Residue replacements in a minibinder designed against MoaE

The target was the molybdenum cofactor biosynthesis protein MoaE from Actinomycetota, or possibly one domain of it. The site comprised the edge of a β-strand, with neighbouring helices and loops. All structures and effects described here came from computational prediction rather than measurement, and real binding may differ.

Target sequence: MPRRGDRDPAARGGDAAGMNDPVIVTGLRDGPLDVVSLIKQIWRTDCGAVVTFEGTTRSPSEGRDVERLEYEAYEERASTQLRALAEEAVERFGLGGVVAVHRIGVVPVGEPSVVVGCAAAHRGEAFEGARWLIDRIKADAAIWKKEIFAGGERWVGVDG

Starting binder, 63 residues: QEEEKELFGLQDADVEVLDRRFAEIPGFGWWNVLTLRLTNFLPDDPDEVWRVTVISKEPLRPR

Structure prediction before any mutation:
């Protein structure tokens, strides 16, 4: 009979004393975000909760009928940022799984442009991780939104 | 459930009725699901609408 293999259950999550072998799914996507499929990827039997945030843009925006959104990114930088933030969230909140994906290109009004999800032992950590991630992505990621309306277009948050 | 909205500091959220998107995930069929729609969640982009879904093995606060 082999000896017990449970030397250190937290070997991979040392600092956070969190879950082993966290699952991290990040990146940019050119097409629709499949929230169910993404959550399936981070689901774990040792988690008791998953929290997701889906961001959309509504119409009208600032008094204009927005027809669609277009997102652009510095793709390599944004991809690196999303991964680094997701890894930080795992450490800070003891997460077992994280999704942080952002759609680029054309995004119809009302369709998700971003999905963040966190899986954890309890719903408190999952929620706080997902909330923290959204705040950090909005603050730091090299991704920009352009609104398209009948009379023209405008970059959100970048005034000429 | 209003109690869960308060727990997460989301008192202004609207509860979405019957979010069944996740019922097909193995192991989630018996889990509790609460989906909230938020219109004033992040002040830096007031045109964003957020859907927040909490999926929990434990009951979402019966009382």
């Amino acid at each position: 009979m082999p000896r017990r293999g449970d030397r250190d259950p937290a070997a991979r999550g040392g600092d956070a004393a969190g879950m082993n072998d966290p699952v991290i799914v990040t990146g940019l996507r050119d097409g629709p975000l499949d929230v169910v499929s993404l959550i399936k990827q981070i689901w774990r039997t040792d988690c008791g909760a998953v929290v997701t945030f889906e961001g959309t843009t509504r119409s009208p925006s600032e008094g204009r009928d927005v027809e669609r959104l277009e997102y652009e990114a510095y793709e390599e930088r944004a991809s690196t940022q999303l991964r680094a933030l997701a890894e930080e969230a795992v450490e800070r909140f003891g997460l077992g799984g994280v999704v942080a994906v952002h759609r680029i290109g054309v995004v119809p009004v009302g369709e998700p442009s971003v999905v963040v999800g966190c899986a954890a032992a309890h719903r408190g950590e999952a929620f706080e991780g997902a909330r923290w991630l959204i705040d950090r992505i909005k603050a730091d990621a090299a991704i920009w939104k352009k609104e398209i309306f009948a009379g023209g277009e405008r970059w959100v948050g970048v005034d000429g | 459930q209003e109690e869960e909205k308060e727990l997460f500091g989301l008192q202004d959220a609207d509860v979405e009725v019957l979010d069944r998107r996740f019922a097909e995930i193995p192991g989630f069929g018996w889990w509790n699901v609460l989906t909230l729609r938020l219109t004033n969640f992040l002040p830096d982009d007031p045109d964003e609408v957020w859907r927040v879904t909490v999926i929990s093995k434990e009951p979402l606060r019966p009382r």

In the starting model, the binder's third strand ran antiparallel to target residues Gly48 to Thr56, joined to them by backbone hydrogen bonds. Its first helix lay against target Arg123 and Phe127, while its first and second strands covered a patch extending from target Val35 to Trp43. Each mutant was made from, and compared with, the incumbent, meaning the best design up to that point.

Mutant 1. With Phe8Gly + Asp44Asn, the modelled complex seemed about as tightly bound as the starting design. Binder Phe8, in the first helix, had rested against target Arg123 and Phe127, and glycine made no steady contact there. The binder's Glu4 also lost its salt bridge to target Arg123, and its Leu10 left target Phe127. Binder loop residue 44 merely exchanged a faint touch on target Lys138 for one on Gly157. The helix contacts therefore appeared dispensable in this background, although the replacements might have offset each other. The incumbent was retained.

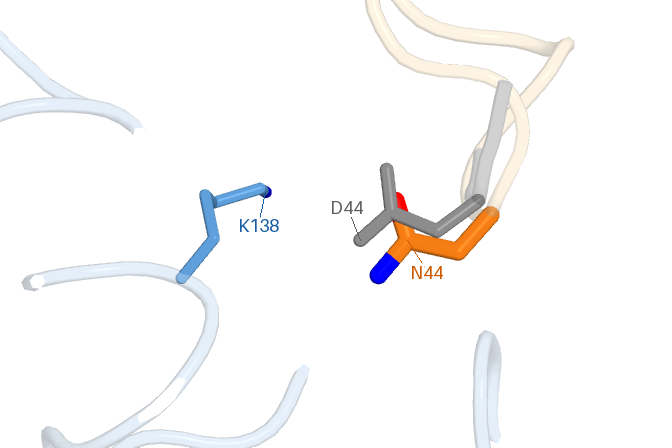
Asp44Asn near target Lys138, with the old side chain in gray, the new one in orange and target residues in blue, as in all close-ups. Each close-up shows one of several predicted models, with close polar atoms joined by dashes; the text counts only contacts that most of the models share.

Mutant 2. The predicted consequence of Asp44Ser was preserved binding. The aspartate had only grazed target Lys138, and the small, neutral serine had no steady partner. Elsewhere, binder Trp31 lost contact with target Ala49. A negative charge at this loop position probably contributed little, and the replacement was not kept.

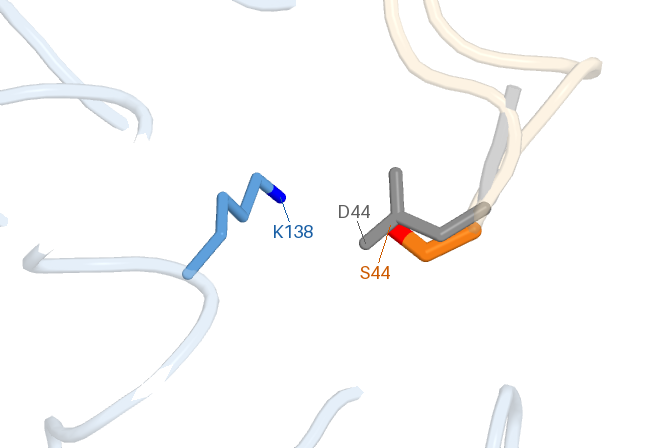
Asp44Ser beside target Lys138.

Mutant 3. Asp47Asn seemed not to matter for predicted binding. Binder Asp47, in the loop leading into the third strand, lay close to the like charges of target Glu62 and Glu147. Asparagine removed that charge while keeping the backbone hydrogen bond to target Arg58 and the hydrogen bond to target Ser61; binder Trp31 again left target Ala49. Any repulsion relieved was apparently minor, and the incumbent stood.

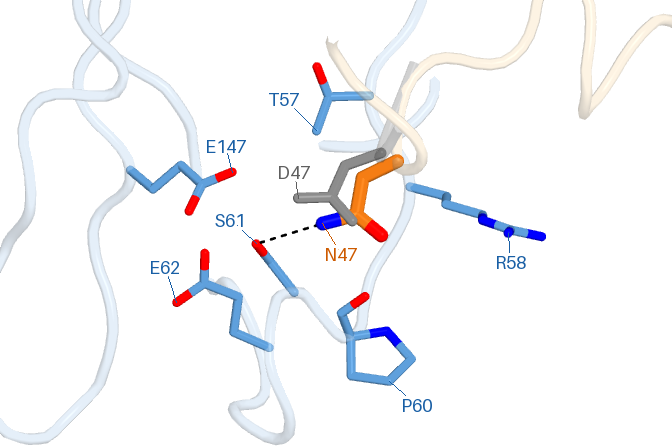
Asp47Asn among target Arg58, Ser61, Glu62 and Glu147.

Mutant 4. With Ile25Lys + Lys57Arg, the complex was predicted to be about as tightly bound. In the binder's first strand, Ile25 had lain against target Val36 and Lys40, whereas lysine leaned on target Trp43. Binder Arg57 kept the backbone hydrogen bond to target Gly48 but not the packing against it. Binder Leu7, Arg21 and Phe22 gained contacts with target Arg123, Val36 and Trp43, respectively, while binder Phe28 left Trp43 and Trp31 left Ala49. Contacts seemed to have been redistributed without net gain, and neither replacement was adopted.

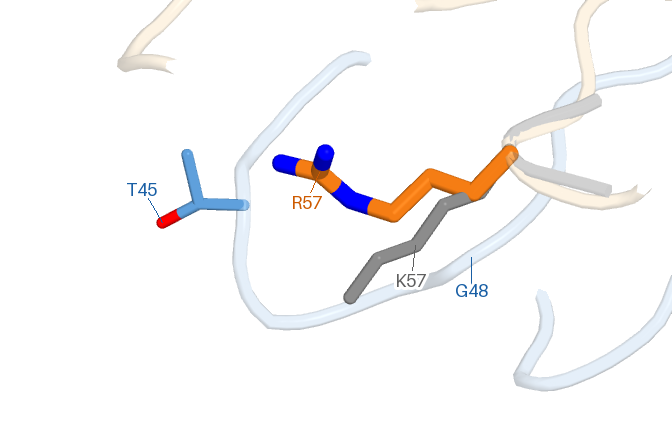
Lys57Arg near target Thr45 and Gly48.

Mutant 5. The computed consequence of Phe8Trp + Arg61Ser was essentially unchanged binding. Tryptophan covered target Arg123 and Phe127 as phenylalanine had, so the larger ring found no new partner. Binder Arg61, in the C-terminal loop, had only brushed target Arg123, and serine made no steady contact. The contact between binder Trp31 and target Ala49 was lost once more. The starting design remained the incumbent.

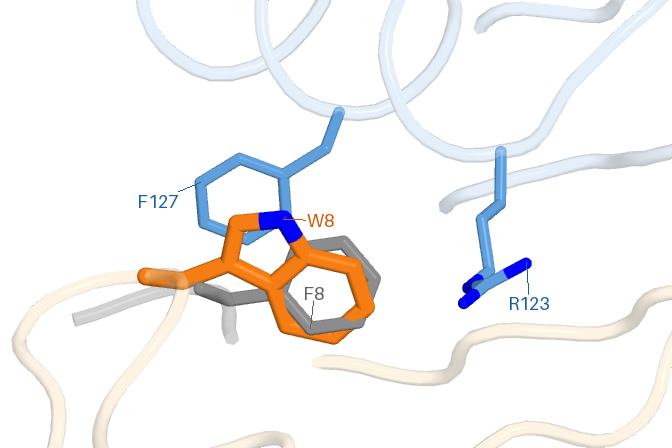
Phe8Trp against target Arg123 and Phe127.

Mutant 6. Glu4Pro seemed to help predicted binding. Glu4, in the binder's first helix, had formed a salt bridge with target Arg123, whereas proline had no steady target contact, so the contacts did not explain the gain. Proline restricts the backbone and is often accommodated near the start of a helix, and it may have influenced how this segment sat. The mutant became the incumbent.

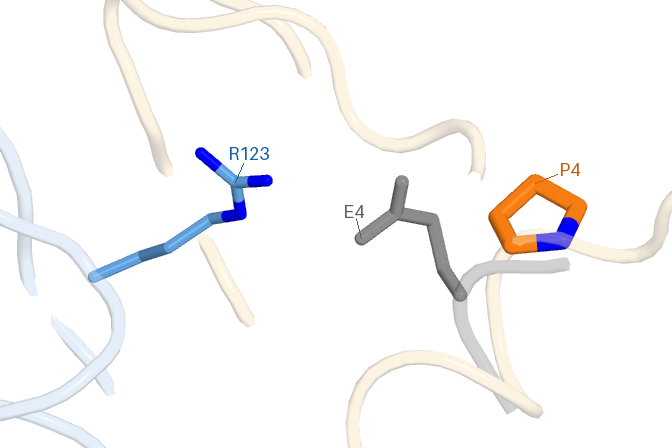
Glu4Pro near target Arg123.

Mutant 7. With Ile25Leu + Phe41Leu, the modelled complex seemed just as tightly bound. In the new incumbent, binder Ile25 lay against target Lys40 and Trp43, and leucine did likewise. In the binder's loop, Leu41 kept the phenylalanine's contacts with target Phe53 and Arg131 and added a hydrogen bond to Arg131 through its backbone. Binder Pro26 gained a backbone hydrogen bond to target Trp43. Leucine thus appeared an adequate hydrophobic substitute in this pairing, but the mutant was not carried forward.

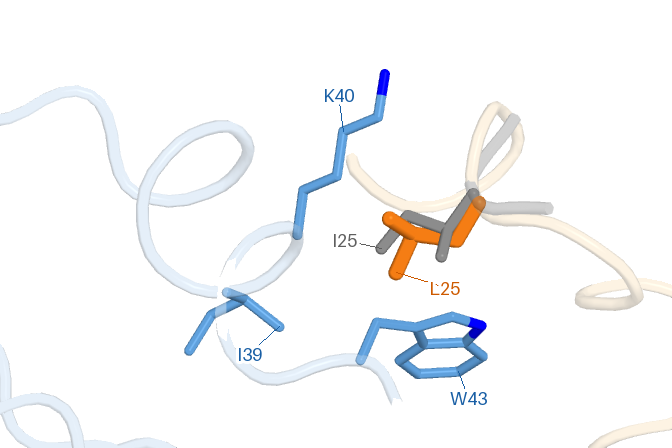
Ile25Leu beside target Ile39, Lys40 and Trp43.

Mutant 8. The expected consequence of Asp47Glu was preserved binding. The longer side chain retained the negative charge but no longer placed it close to target Glu147, and the backbone hydrogen bond to target Arg58 persisted. As with asparagine, easing the like-charge approach brought no evident benefit, and the incumbent was kept.

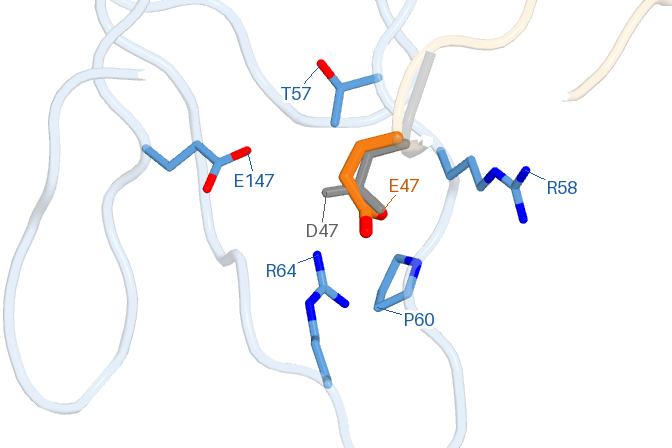
Asp47Glu near target Thr57, Arg58, Pro60, Arg64 and Glu147.

Mutant 9. Phe22Arg appeared to strengthen predicted binding. Phe22, in the binder's first strand, had sat on the hydrophobic patch of target Val35, Val36 and Ile39, and arginine made no steady contact. Binder Phe28 now reached target Thr45, binder Val54 met target Phe127, and binder Glu58 hydrogen-bonded to the backbone of target Arg123. Lost were the contacts of binder Phe8 with target Arg123 and binder Ile25 with target Lys40, along with the salt bridge from binder Arg21 to target Glu54. Releasing the patch may have let the binder settle better elsewhere. This mutant became the incumbent, carrying Pro4 and Arg22.

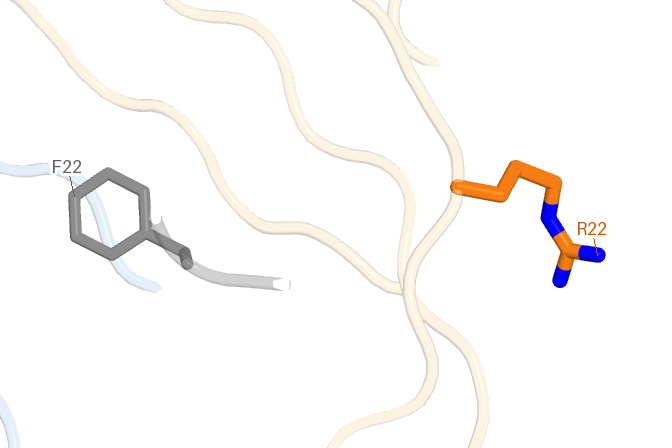
Phe22Arg, with the old binder laid onto the new pose and no target residue close enough to be drawn.

Mutant 10. With Asp45Gly + Arg61Phe, the complex seemed about as tightly bound in the prediction. Binder loop residue Asp45 had formed a salt bridge with target Lys145 and touched target Val156, but had also lain near the like charge of target Glu147. Glycine gave up all of these, so the lost attraction and repulsion may have roughly cancelled. Binder Phe61 lacked even the arginine's marginal contact with target Arg123. Neither replacement was kept.

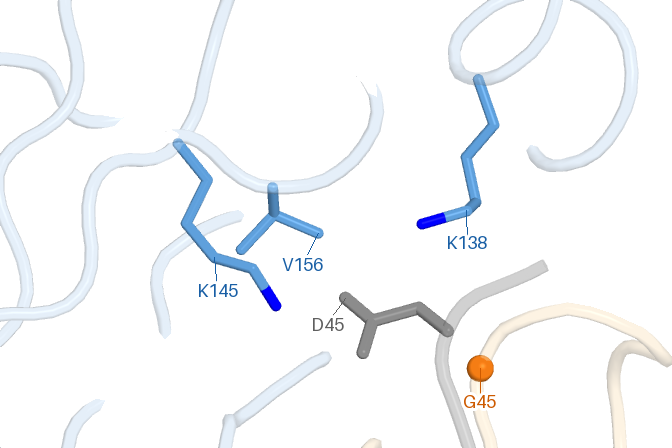
Asp45Gly near target Lys138, Lys145 and Val156.

Mutant 11. The predicted consequence of Glu48Lys was little change in binding. This charge reversal at the start of the binder's third strand removed a salt bridge with target Lys138. The lysine instead lay along target Gly55 and Thr56 and hydrogen-bonded to target Tyr71 and Ser113. Binder Leu42 moved from target Lys138 to Ile134, while binder Asp45 and Val54 lost touch with target Val156 and Phe127, respectively. The new contacts plausibly compensated for the old, and the incumbent stood.

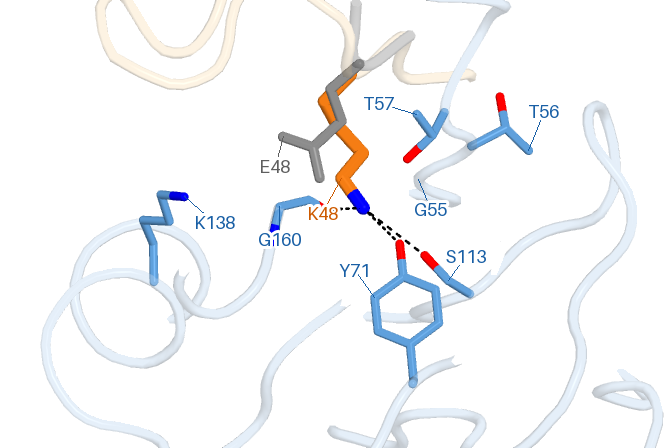
Glu48Lys among target Gly55, Thr56, Tyr71, Ser113 and Lys138.

Mutant 12. Lys57Gln seemed to make no difference to predicted binding. Just beyond the binder's third strand, glutamine preserved both the backbone hydrogen bond and the packing with target Gly48. Since lysine, arginine and glutamine all held that bond, the main chain probably mattered more here than the charge. Lys57 was retained.

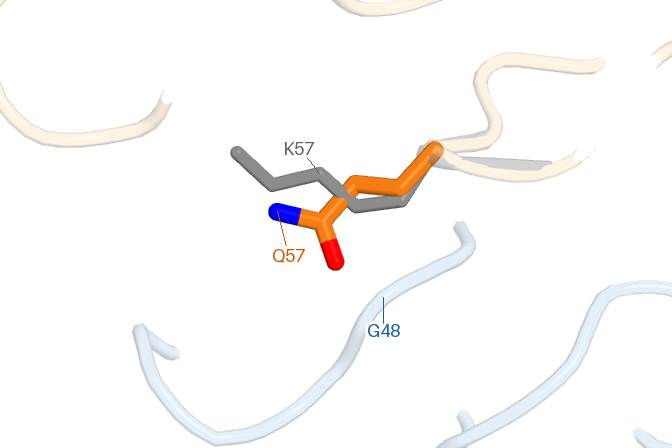
Lys57Gln beside target Gly48.

Mutant 13. With Asp47Tyr, the modelled complex seemed as tightly bound as the incumbent. The aspartate had hydrogen-bonded to target Ser61 while lying near target Glu62 and Glu147; tyrosine gave up these interactions and rested against target Pro60. Binder Asp45 also lost contact with target Val156. The backbone hydrogen bond to target Arg58 survived, as with asparagine and glutamate, which may explain the tolerance of this position. The replacement was not adopted.

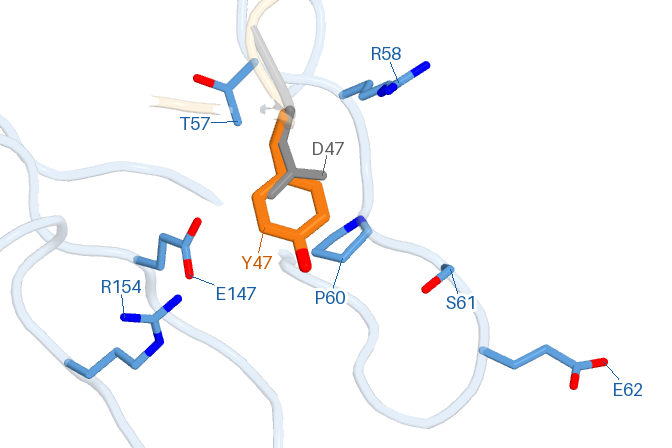
Asp47Tyr near target Arg58, Pro60, Ser61, Glu62 and Glu147.

Mutant 14. The computed consequence of Arg51Lys + Leu60Asn was preserved binding. In the binder's third strand, lysine kept the positive charge, the backbone hydrogen bond to target Glu54 and the packing against that residue. Binder residue 60 only skimmed target Arg123, whether leucine or asparagine. Binder Phe8 and Val54 gained contact with Arg123, and binder Ser56 with target Ala49, without evident advantage. The incumbent was unchanged.

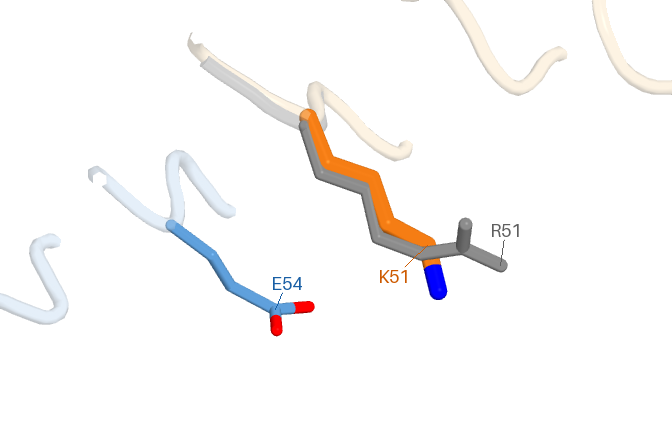
Arg51Lys alongside target Glu54.

Mutant 15. Gln1Glu + Trp31Arg seemed to help predicted binding. The binder's N-terminal residue had no steady target contact before or after. Trp31, in its second strand, had lain against target Trp43 and Gly48, whereas arginine only brushed these and Cys47. Binder Ser56 gained contact with target Ala49, but the same contact had appeared in mutant 14 without benefit. The contacts offered no clear explanation, and neither replacement was tested alone. Both were carried into the new incumbent.

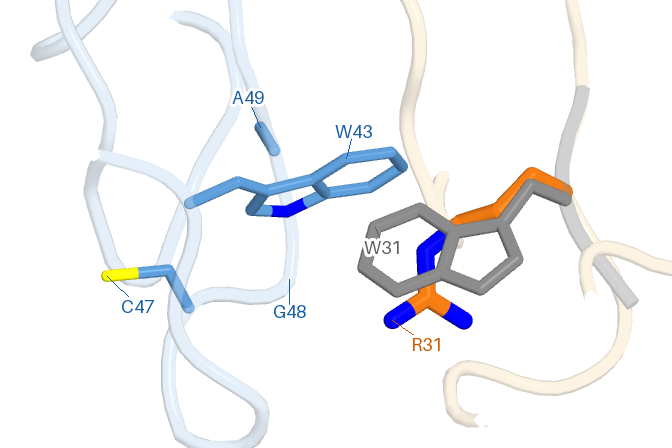
Trp31Arg near target Trp43, Cys47, Gly48 and Ala49.

Mutant 16. With Phe8Met, the complex was predicted to be more loosely bound. Methionine still touched target Phe127, but binder Val54 shifted from Phe127 to target Arg123, and binder Ser56 and Glu58 lost their packing against target Ala49 and Arg123, respectively. Glycine and tryptophan had been tolerated at position 8 in double mutants of the starting design, so an aromatic ring was not a general requirement. The loss may instead have reflected disturbed packing around the third strand in this background. Phe8 was retained.

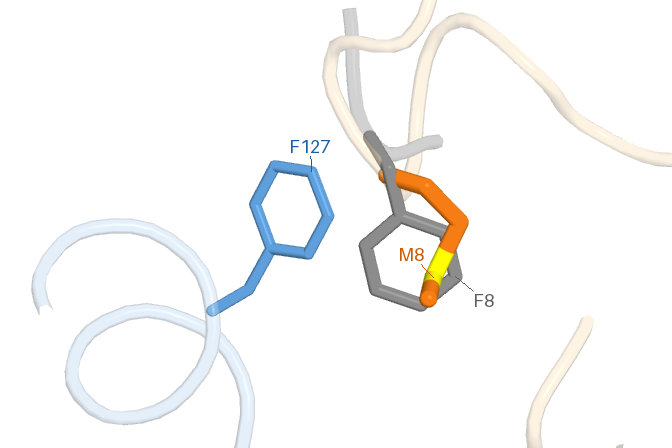
Phe8Met against target Phe127.

Mutant 17. The predicted consequence of Val49Lys was preserved binding. In the binder's third strand, lysine kept the backbone hydrogen bond to target Thr56 and the contact with target Arg58, probably through its aliphatic stem, despite their like charges. Binder Phe8 gained a backbone hydrogen bond to target Arg131. The replacement was not kept.

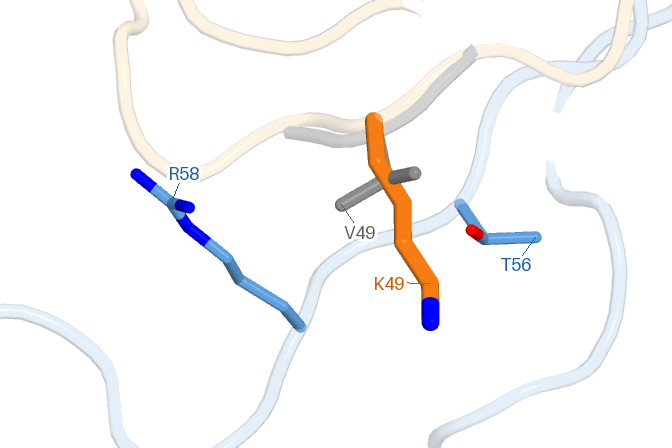
Val49Lys beside target Thr56 and Arg58.

The best design overall was mutant 15, which differed from the start by Gln1Glu + Glu4Pro + Phe22Arg + Trp31Arg. Its predicted binding was far better than that of the starting design, and its interface was modelled with confidence.

Final binder sequence: EEEPKELFGLQDADVEVLDRRRAEIPGFGWRNVLTLRLTNFLPDDPDEVWRVTVISKEPLRPR

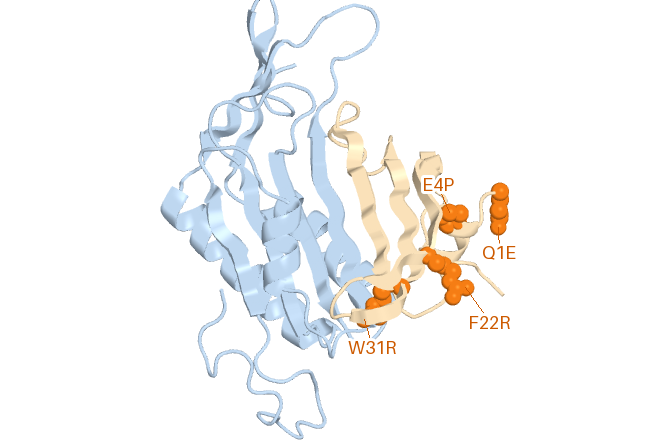
The whole final complex, with the target in pale blue, the binder in pale orange and side chains that differ from the start as orange spheres.

Taken together, the predictions favored a binder that paired with the target's strand edge, with binder residues 47, 49, 51, 53, 55 and 57 hydrogen-bonded through the backbone to target Arg58, Thr56, Glu54, Thr52, Val50 and Gly48. Positions 47, 49, 51 and 57 accepted every side chain tried. Hydrophobic residues accompanied this pairing: binder Trp50 lay against target Phe53, Val114 and Ile134, Val52 against Phe53, Val54 against Val51 and Phe127, and Ile55 against Trp43 and Val50. These were never replaced, so their importance was inferred from the structure alone.

On the flanks, the preferred model placed binder Phe8 and Leu10 on target Phe127, binder Ile25 and Phe28 on target Trp43, and binder Phe41, for which leucine also served, on target Phe53 and Arg131. Acidic binder residues 45, 48 and 58 met target Lys145, Lys138 and Arg123, although the salt bridges at 45 and 48 could be given up at little predicted cost. The predictions favored proline at binder position 4, arginine at 22, and glutamate at 1 together with arginine at 31. They argued against methionine at position 8 in this design, and against keeping phenylalanine at 22 merely to cover target Val35, Val36 and Ile39.